Student: What is the target, and where does the binder sit on it?

Tutor: It is the pentacotripeptide-repeat region of a PRORP domain-containing protein from Selaginella moellendorffii. The site is a mostly helical surface of aromatic and aliphatic side chains, with polar and charged residues alongside. Every structure and every effect on binding discussed here comes from computation, and none is measured.

Student: The target sequence is: MVVAYAEKGHISEARRLFQTVPRQESLSWSFVVVAYSFIGAGREALEEFYRVDLEGIKLDSVMFCRILHACSHTGLVDEALYFFSVMVERGVAVEQEHYNCIVDILGRAGRLEEAEEVLNSLPSLAPHLAGWQSLLSSCKIQADARRGARAALRVIQSSPGCSSGYSLLANVLKFSSS

The starting design, a 66-residue minibinder, is: SEEELEEKKVEEAKKKAKELASKGDEIDFDDIFDEFFEILQKFPQPRKIELVKFMHKLLKEELKNR

In silico complex, binder last:
């Protein structure tokens, strides 16, 4: 809408519409939430995020990506899940990067069932190869063979040429037949 | 003394944070953050939190000047 509106010669009107949420204020609050998340200060990150909500500041998809990535870096699992749930509830567009962050966070925390549930709950779009590969990696590290086999099948379904999925599946099938 | 060295490091970090905050409009978020994060890594957790609060104050001040 905004782009089409600007293309019809309403550039000044488009600029006014963009000024409904000050960029500087959004940057200030998101910077602090990301900073707290990157240093592992989960309580402080949640408190500042709550203030973002109280101030009526709307964070976009890019800002949520920064927050989730920071949480992944420091292992702020419950905080990341909360931020993601708010993102979804507010109708902010969820991209592959957000799902990858959540799956990686859950996988590294050993919450493999939850990571698989996230991947299984994705929209009807084609399964996300990177997310299933992340789960597969976590399953290998944590010796979750049954879940790893399921993840490998999903990797194969998403990208038949991906050798890592075929190798795992072949090993599982050979072991179980002996 | 070790306490004097620590305070000098904190004051240097605050000076750099002030420079970064003044650039917030003109430079990409990720670039400003990366420089600030490198500063934070030099300090223990209570000082990291102190510096984040300081940076927040600086960014709020920049908003008021607009």
């Amino acid at each position: 809408m905004v782009v089409a509106y600007a293309e019809k010669g309403h550039i000044s009107e488009a600029r006014r519409l963009f000024q409904t949420v000050p960029r500087q204020e959004s940057l200030s609050w998101s910077f602090v939430v990301v900073a707290y998340s990157f240093i592992g200060a989960g309580r402080e990150a949640l408190e500042e995020f709550y203030r973002v909500d109280l101030e009526g500041i709307k964070l976009d998809s890019v800002m949520f990506c920064r927050i989730l990535h920071a949480c992944s870096h420091t292992g702020l699992v419950d905080e990341a899940l909360y931020f993601f749930s708010v993102m979804v509830e507010r109708g902010v567009a969820v991209e592959q990067e957000h799902y990858n962050c959540i799956v990686d966070i859950l996988g590294r925390a050993g919450r493999l069932e939850e990571a698989e549930e996230v991947l299984n709950s994705l929209p009807s779009l084609a399964p996300h190869l990177a997310g299933w590969q992340s789960l597969l990696s976590s399953c290998k590290i944590q010796a979750d063979a049954r879940r790893g086999a399921r993840a490998a099948l999903r990797v194969i379904q998403s990208s038949p040429g991906c050798s890592s999925g075929y190798s795992l599946l072949a090993n599982v099938l050979k072991f179980s037949s002996s | 003394s070790e306490e004097e060295l620590e305070e000098k490091k904190v004051e240097e970090a605050k000076k750099k944070a002030k420079e970064l905050a003044s650039k917030g409009d003109e430079i990409d978020f990720d670039d400003i953050f990366d420089e600030f994060f490198e500063i934070l890594q030099k300090f223990p957790q209570p000082r990291k939190i102190e510096l984040v609060k300081f940076m927040h104050k600086l960014l709020k001040e920049e908003l008021k000047n607009r």

How do they meet?

Tutor: Binder helix 2 lays F29, I32, F33 and F36 around target F31, while its F37 meets target F38 and its D30 forms a salt bridge with target R66. Helix 3 stretches from target I39 at one end to target Q24 at the other.

Student: What does the substitution H56R in binder helix 3 do?

Tutor: It gives a predicted gain. Histidine rests against target W29 and V32. Arginine gives up W29, keeps V32 and reaches target E48 to form a salt bridge, which probably outweighs the nearby positive charge of target R51. Binder L63 also picks up target S28. This design becomes the incumbent.

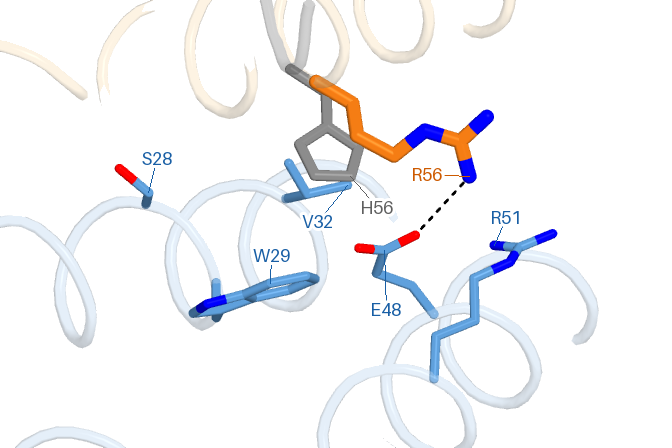
H56R is shown with target S28, W29, V32, E48 and R51, with the old side chain gray, the new one orange and target residues blue. Dashes in these pictures mark polar contacts in a single prediction; some don't hold up in repeat predictions, and the text doesn't count them.

Student: What about Q45E, K53R and M55R, all in helix 3?

Tutor: That design scores far below the incumbent. Q45 had hydrogen-bonded to the backbone of target I39, K53 had grazed target Y36, and M55 had leaned on target F31. The variant cannot be placed reliably, so its contacts are unknown. A charge beside F31 may be costly, but no substitution is isolated.

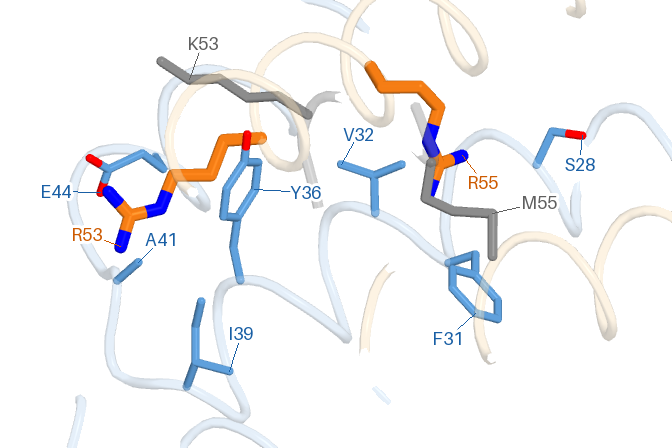
M55R and K53R are overlaid on the incumbent's pose, near target F31, V32 and Y36.

Student: And R56V and L63E in helix 3, with R66K at the binder's tip?

Tutor: They are predicted to impair binding. Valine keeps target V32 but loses the E48 salt bridge. Position 63 trades its packing against target Q24, E25 and S28 for hydrogen bonds to S28 and the L27 backbone. Lysine drops the contact that binder R66 made with target Q24. The new hydrogen bonds apparently do not repay these losses.

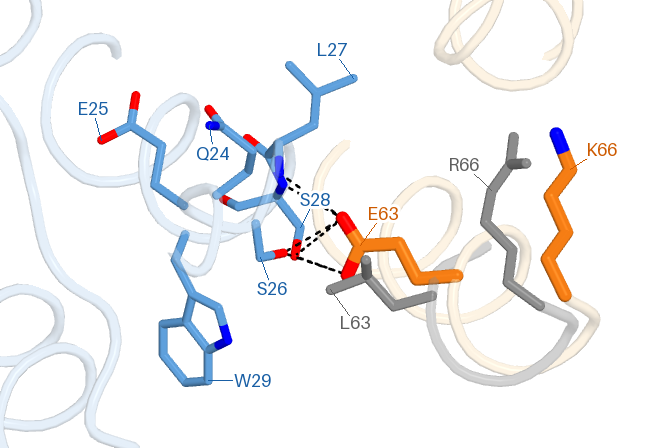
L63E and R66K appear beside target Q24, E25, L27 and S28.

Student: How do K9E, F29V and R56H fare?

Tutor: The result is a predicted loss. Position 9, in helix 1, has no lasting target contact either way. F29 had touched target L27, F31, V34 and R66, whereas the smaller valine reaches only R66. H56 meets target S28, W29 and V32, hydrogen-bonding to S28, but lacks the salt bridge. The pose shifts, with binder F33 losing contacts and F37 gaining some. Removing the ring at 29 plausibly contributes.

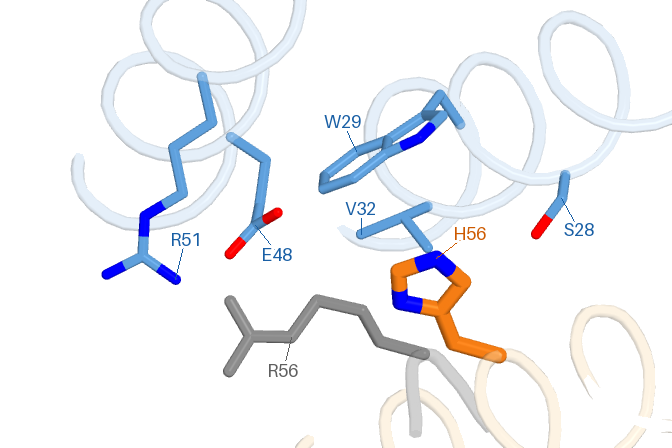
R56H is drawn with target S28, W29, V32, E48 and R51.

Student: What if R56H comes with V52I and K53E, also in helix 3?

Tutor: That brings a large predicted loss. Isoleucine adds target V32 and I39 to valine's A35 and Y36, position 53 still only brushes Y36, and the E48 salt bridge goes. The contacts do not explain so steep a drop. Crowding at 52, or a glutamate facing a partly acidic surface, could be involved.

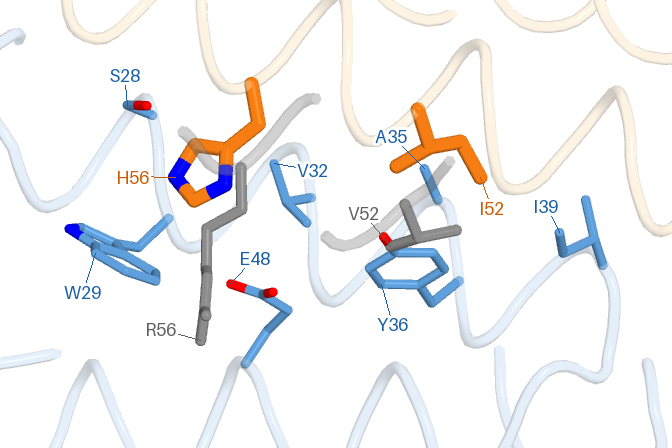
R56H and V52I are shown among target W29, V32, A35, Y36, I39 and E48.

Student: What happens with E35K alone, in helix 2?

Tutor: It scores below the incumbent. Neither side chain holds a steady contact with the target, yet the pose shifts and binder L63 leaves target S28. Any effect of the charge reversal seems indirect.

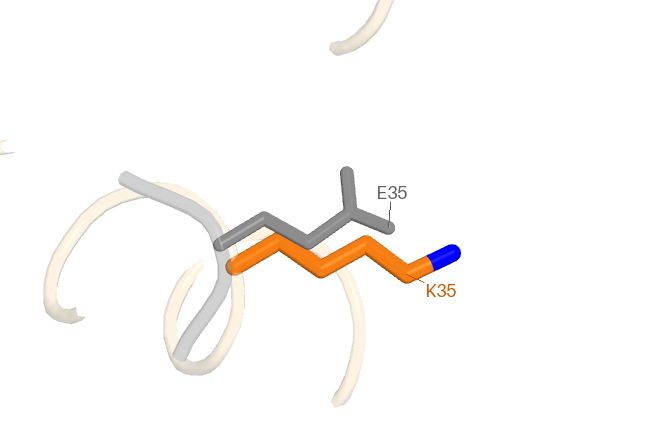
E35K is shown with no target residue near enough to draw.

Student: And K48Y, in helix 3?

Tutor: It is predicted to impair binding severely. Lysine had lain against target I39, and with tyrosine no dependable arrangement emerges. Lysine offers a slender, flexible hydrocarbon stem with a charged tip, so the ring may fit badly or the charge may be missed.

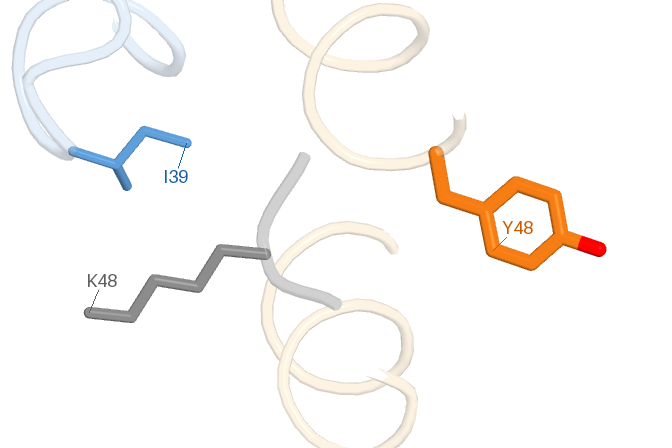
K48Y is superimposed on the incumbent's pose beside target I39.

Student: What comes of A21V, F29Y and R56H together?

Tutor: They are predicted to improve binding. Position 21, in helix 1, makes no steady target contact before or after. Tyrosine at 29 keeps target L27 and F31, exchanges V34 and R66 for S28, and hydrogen-bonds to the side chain and backbone of Q24. H56 returns to target W29 and V32. As the pose shifts, binder F33 loses target A35 and binder L63 loses target S28.

A ring that packs while its hydroxyl reaches a polar partner is a plausible source of the gain, though A21V cannot be excluded. The new incumbent carries A21V and F29Y, with the original H56 restored.

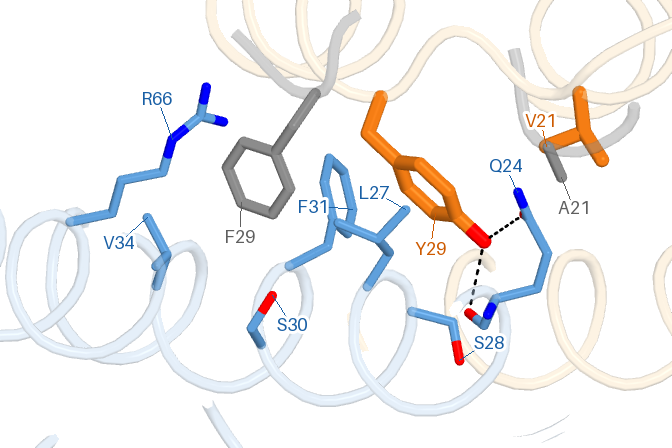
F29Y and A21V are displayed with target Q24, L27, S28, F31, V34 and R66.

Student: How does H56Y do on that background?

Tutor: It gives a predicted loss. Tyrosine leaves target W29, keeps V32, adds S28 and hydrogen-bonds to E48 and R51. Helix 2 gains some packing too, but binder Y29 loses its hydrogen bonds to target Q24 and its contact with S28. The local gains seem to come at a greater cost elsewhere.

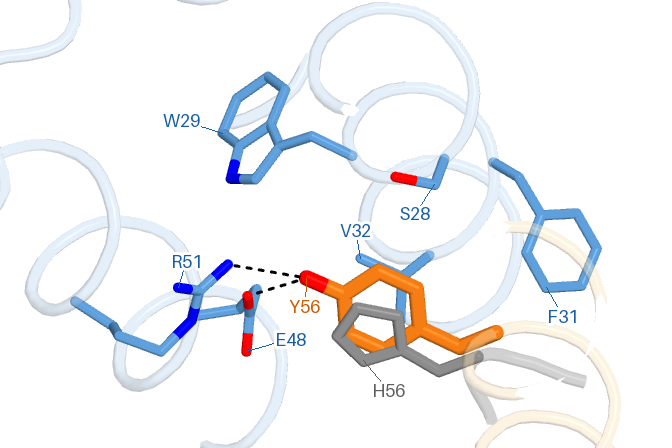
H56Y is pictured with target S28, W29, V32, E48 and R51.

Student: What about L59D, further along helix 3?

Tutor: The design scores far below the incumbent. Leucine had covered target S28 and F31, and the variant has no trustworthy placement. Aspartate probably removes hydrophobic packing and puts a charge where shedding water is expensive.

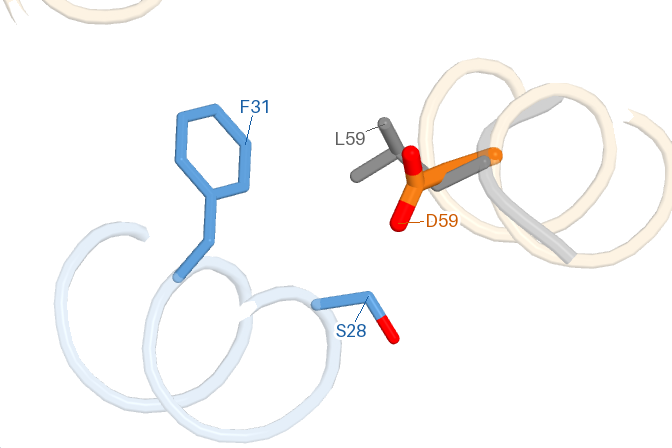
L59D is laid onto the incumbent's pose next to target S28 and F31.

Student: And I32F, in helix 2?

Tutor: It is predicted to impair binding. Either side chain touches target F31, so the ring finds no new partner, while binder Y29 loses its hold on target Q24 and S28. The extra bulk may displace Y29, and the parallel with H56Y suggests that those contacts matter.

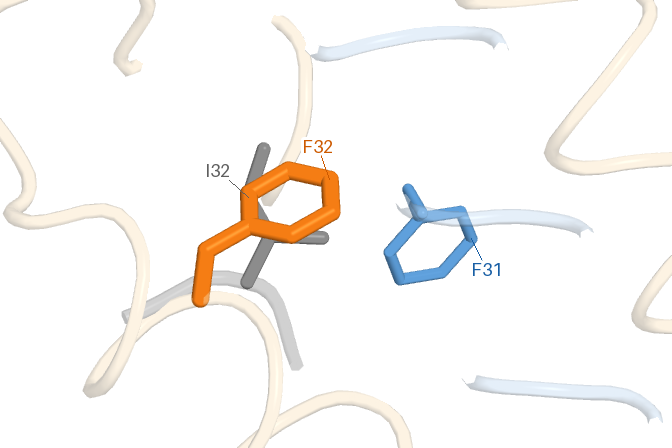
I32F is shown at target F31, with the old binder laid onto the new pose.

Student: What do D30Q and F36V in helix 2 do with H56N?

Tutor: They produce a large predicted loss. The original residues supplied the salt bridge to target R66, packing against F31, and contact with W29 and V32, respectively. The new arrangement is too uncertain to read. Lost charge pairing and smaller side chains could both contribute.

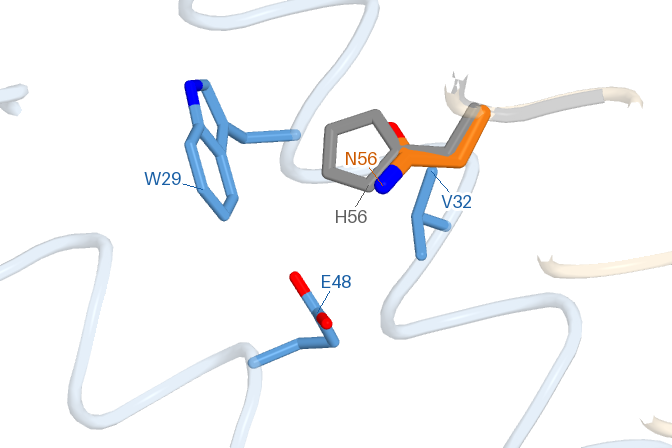
H56N is overlaid on the incumbent's pose with target W29, V32 and E48.

Student: How about F33M, K48L and L59A?

Tutor: This design also scores far below the incumbent. F33 had nestled against target F31, V34 and F38, K48 against I39, and L59 against S28 and F31. No reliable pose results. Thinner cover around target F31 is a reasonable guess, but the blame cannot be divided.

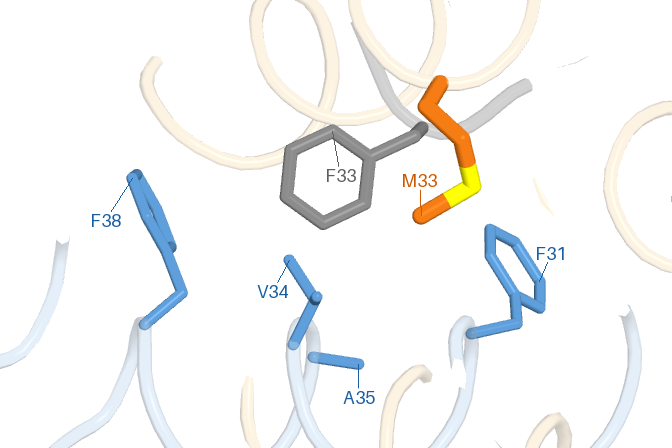
F33M appears with target F31, V34, A35 and F38.

Student: And F33P, with I49V and K60L in helix 3?

Tutor: A large predicted loss follows. Besides the aromatic contacts of F33, the incumbent has I49 against target A41 and E44, and K60 against target W29. Where the variant sits is unclear. Proline removes the aromatic ring and a backbone hydrogen-bond donor, so it may distort helix 2, though it is not tested alone.

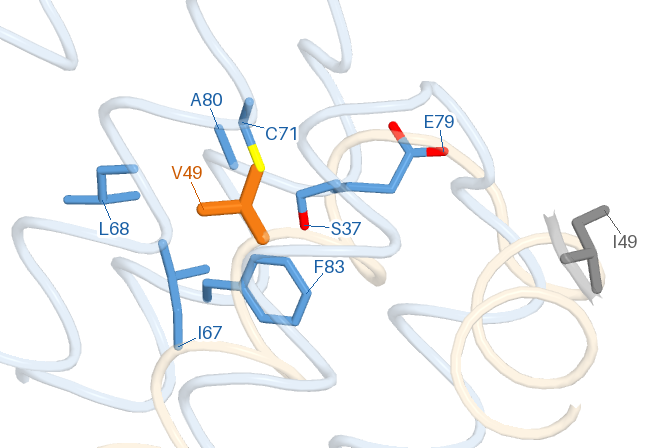
I49V is shown in an overlay on the incumbent's pose, with target S37, I67, L68, C71 and F83 among the residues drawn.

Student: What does F37L in helix 2 do?

Tutor: It scores above the incumbent and is carried forward. Phenylalanine had touched target F38 and I39. Leucine keeps only F38, while binder F33 regains target A35. A smaller hydrophobic side chain may let the neighbouring ring settle better.

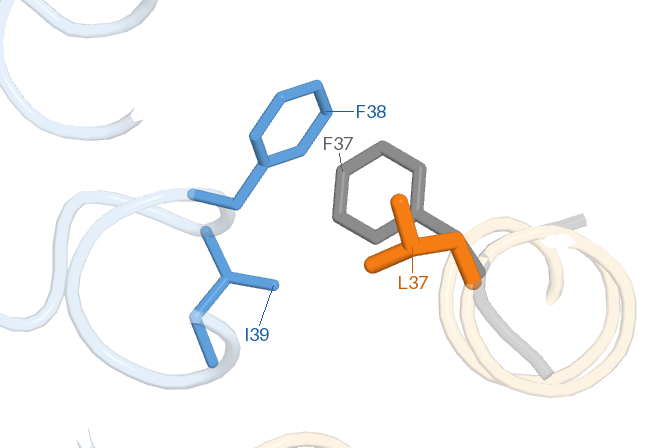
F37L is drawn beside target F38 and I39.

Student: Which design comes out best overall?

Tutor: The one carrying A21V, F29Y and F37L. It scores far above the start, and its interface is predicted with confidence. Its sequence is: SEEELEEKKVEEAKKKAKELVSKGDEIDYDDIFDEFLEILQKFPQPRKIELVKFMHKLLKEELKNR

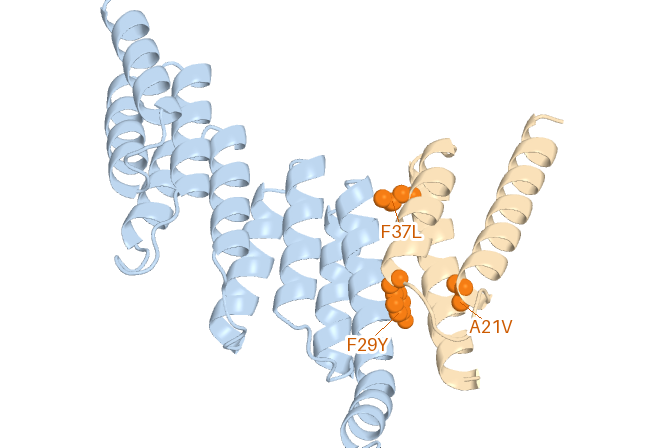
The final complex shows the target in pale blue and the binder in pale orange, with the A21V, F29Y and F37L side chains as orange spheres.

Student: So what does this target want from a binder?

Tutor: The predictions favor hydrophobic cover around target F31, supplied by binder Y29, I32, F33, F36, M55 and L59. Beside it, they prefer leucine to phenylalanine at binder 37, against target F38, and retain binder V52 against target A35 and Y36, and binder K48 against target I39.

Around that patch, they favor matched polar groups: binder Y29 hydrogen-bonded to target Q24, binder D30 paired with target R66, and binder Q45 at the backbone of target I39. At binder 56, arginine scores above histidine in the starting design but is untested alongside Y29, where histidine scores above tyrosine.

They disfavor aspartate at 59, tyrosine at 48, lysine at 35, and added bulk that draws Y29 away from target Q24. More tentatively, since these substitutions come in groups, they argue against shrinking 29 or 36, replacing F33, or putting a charge at 55.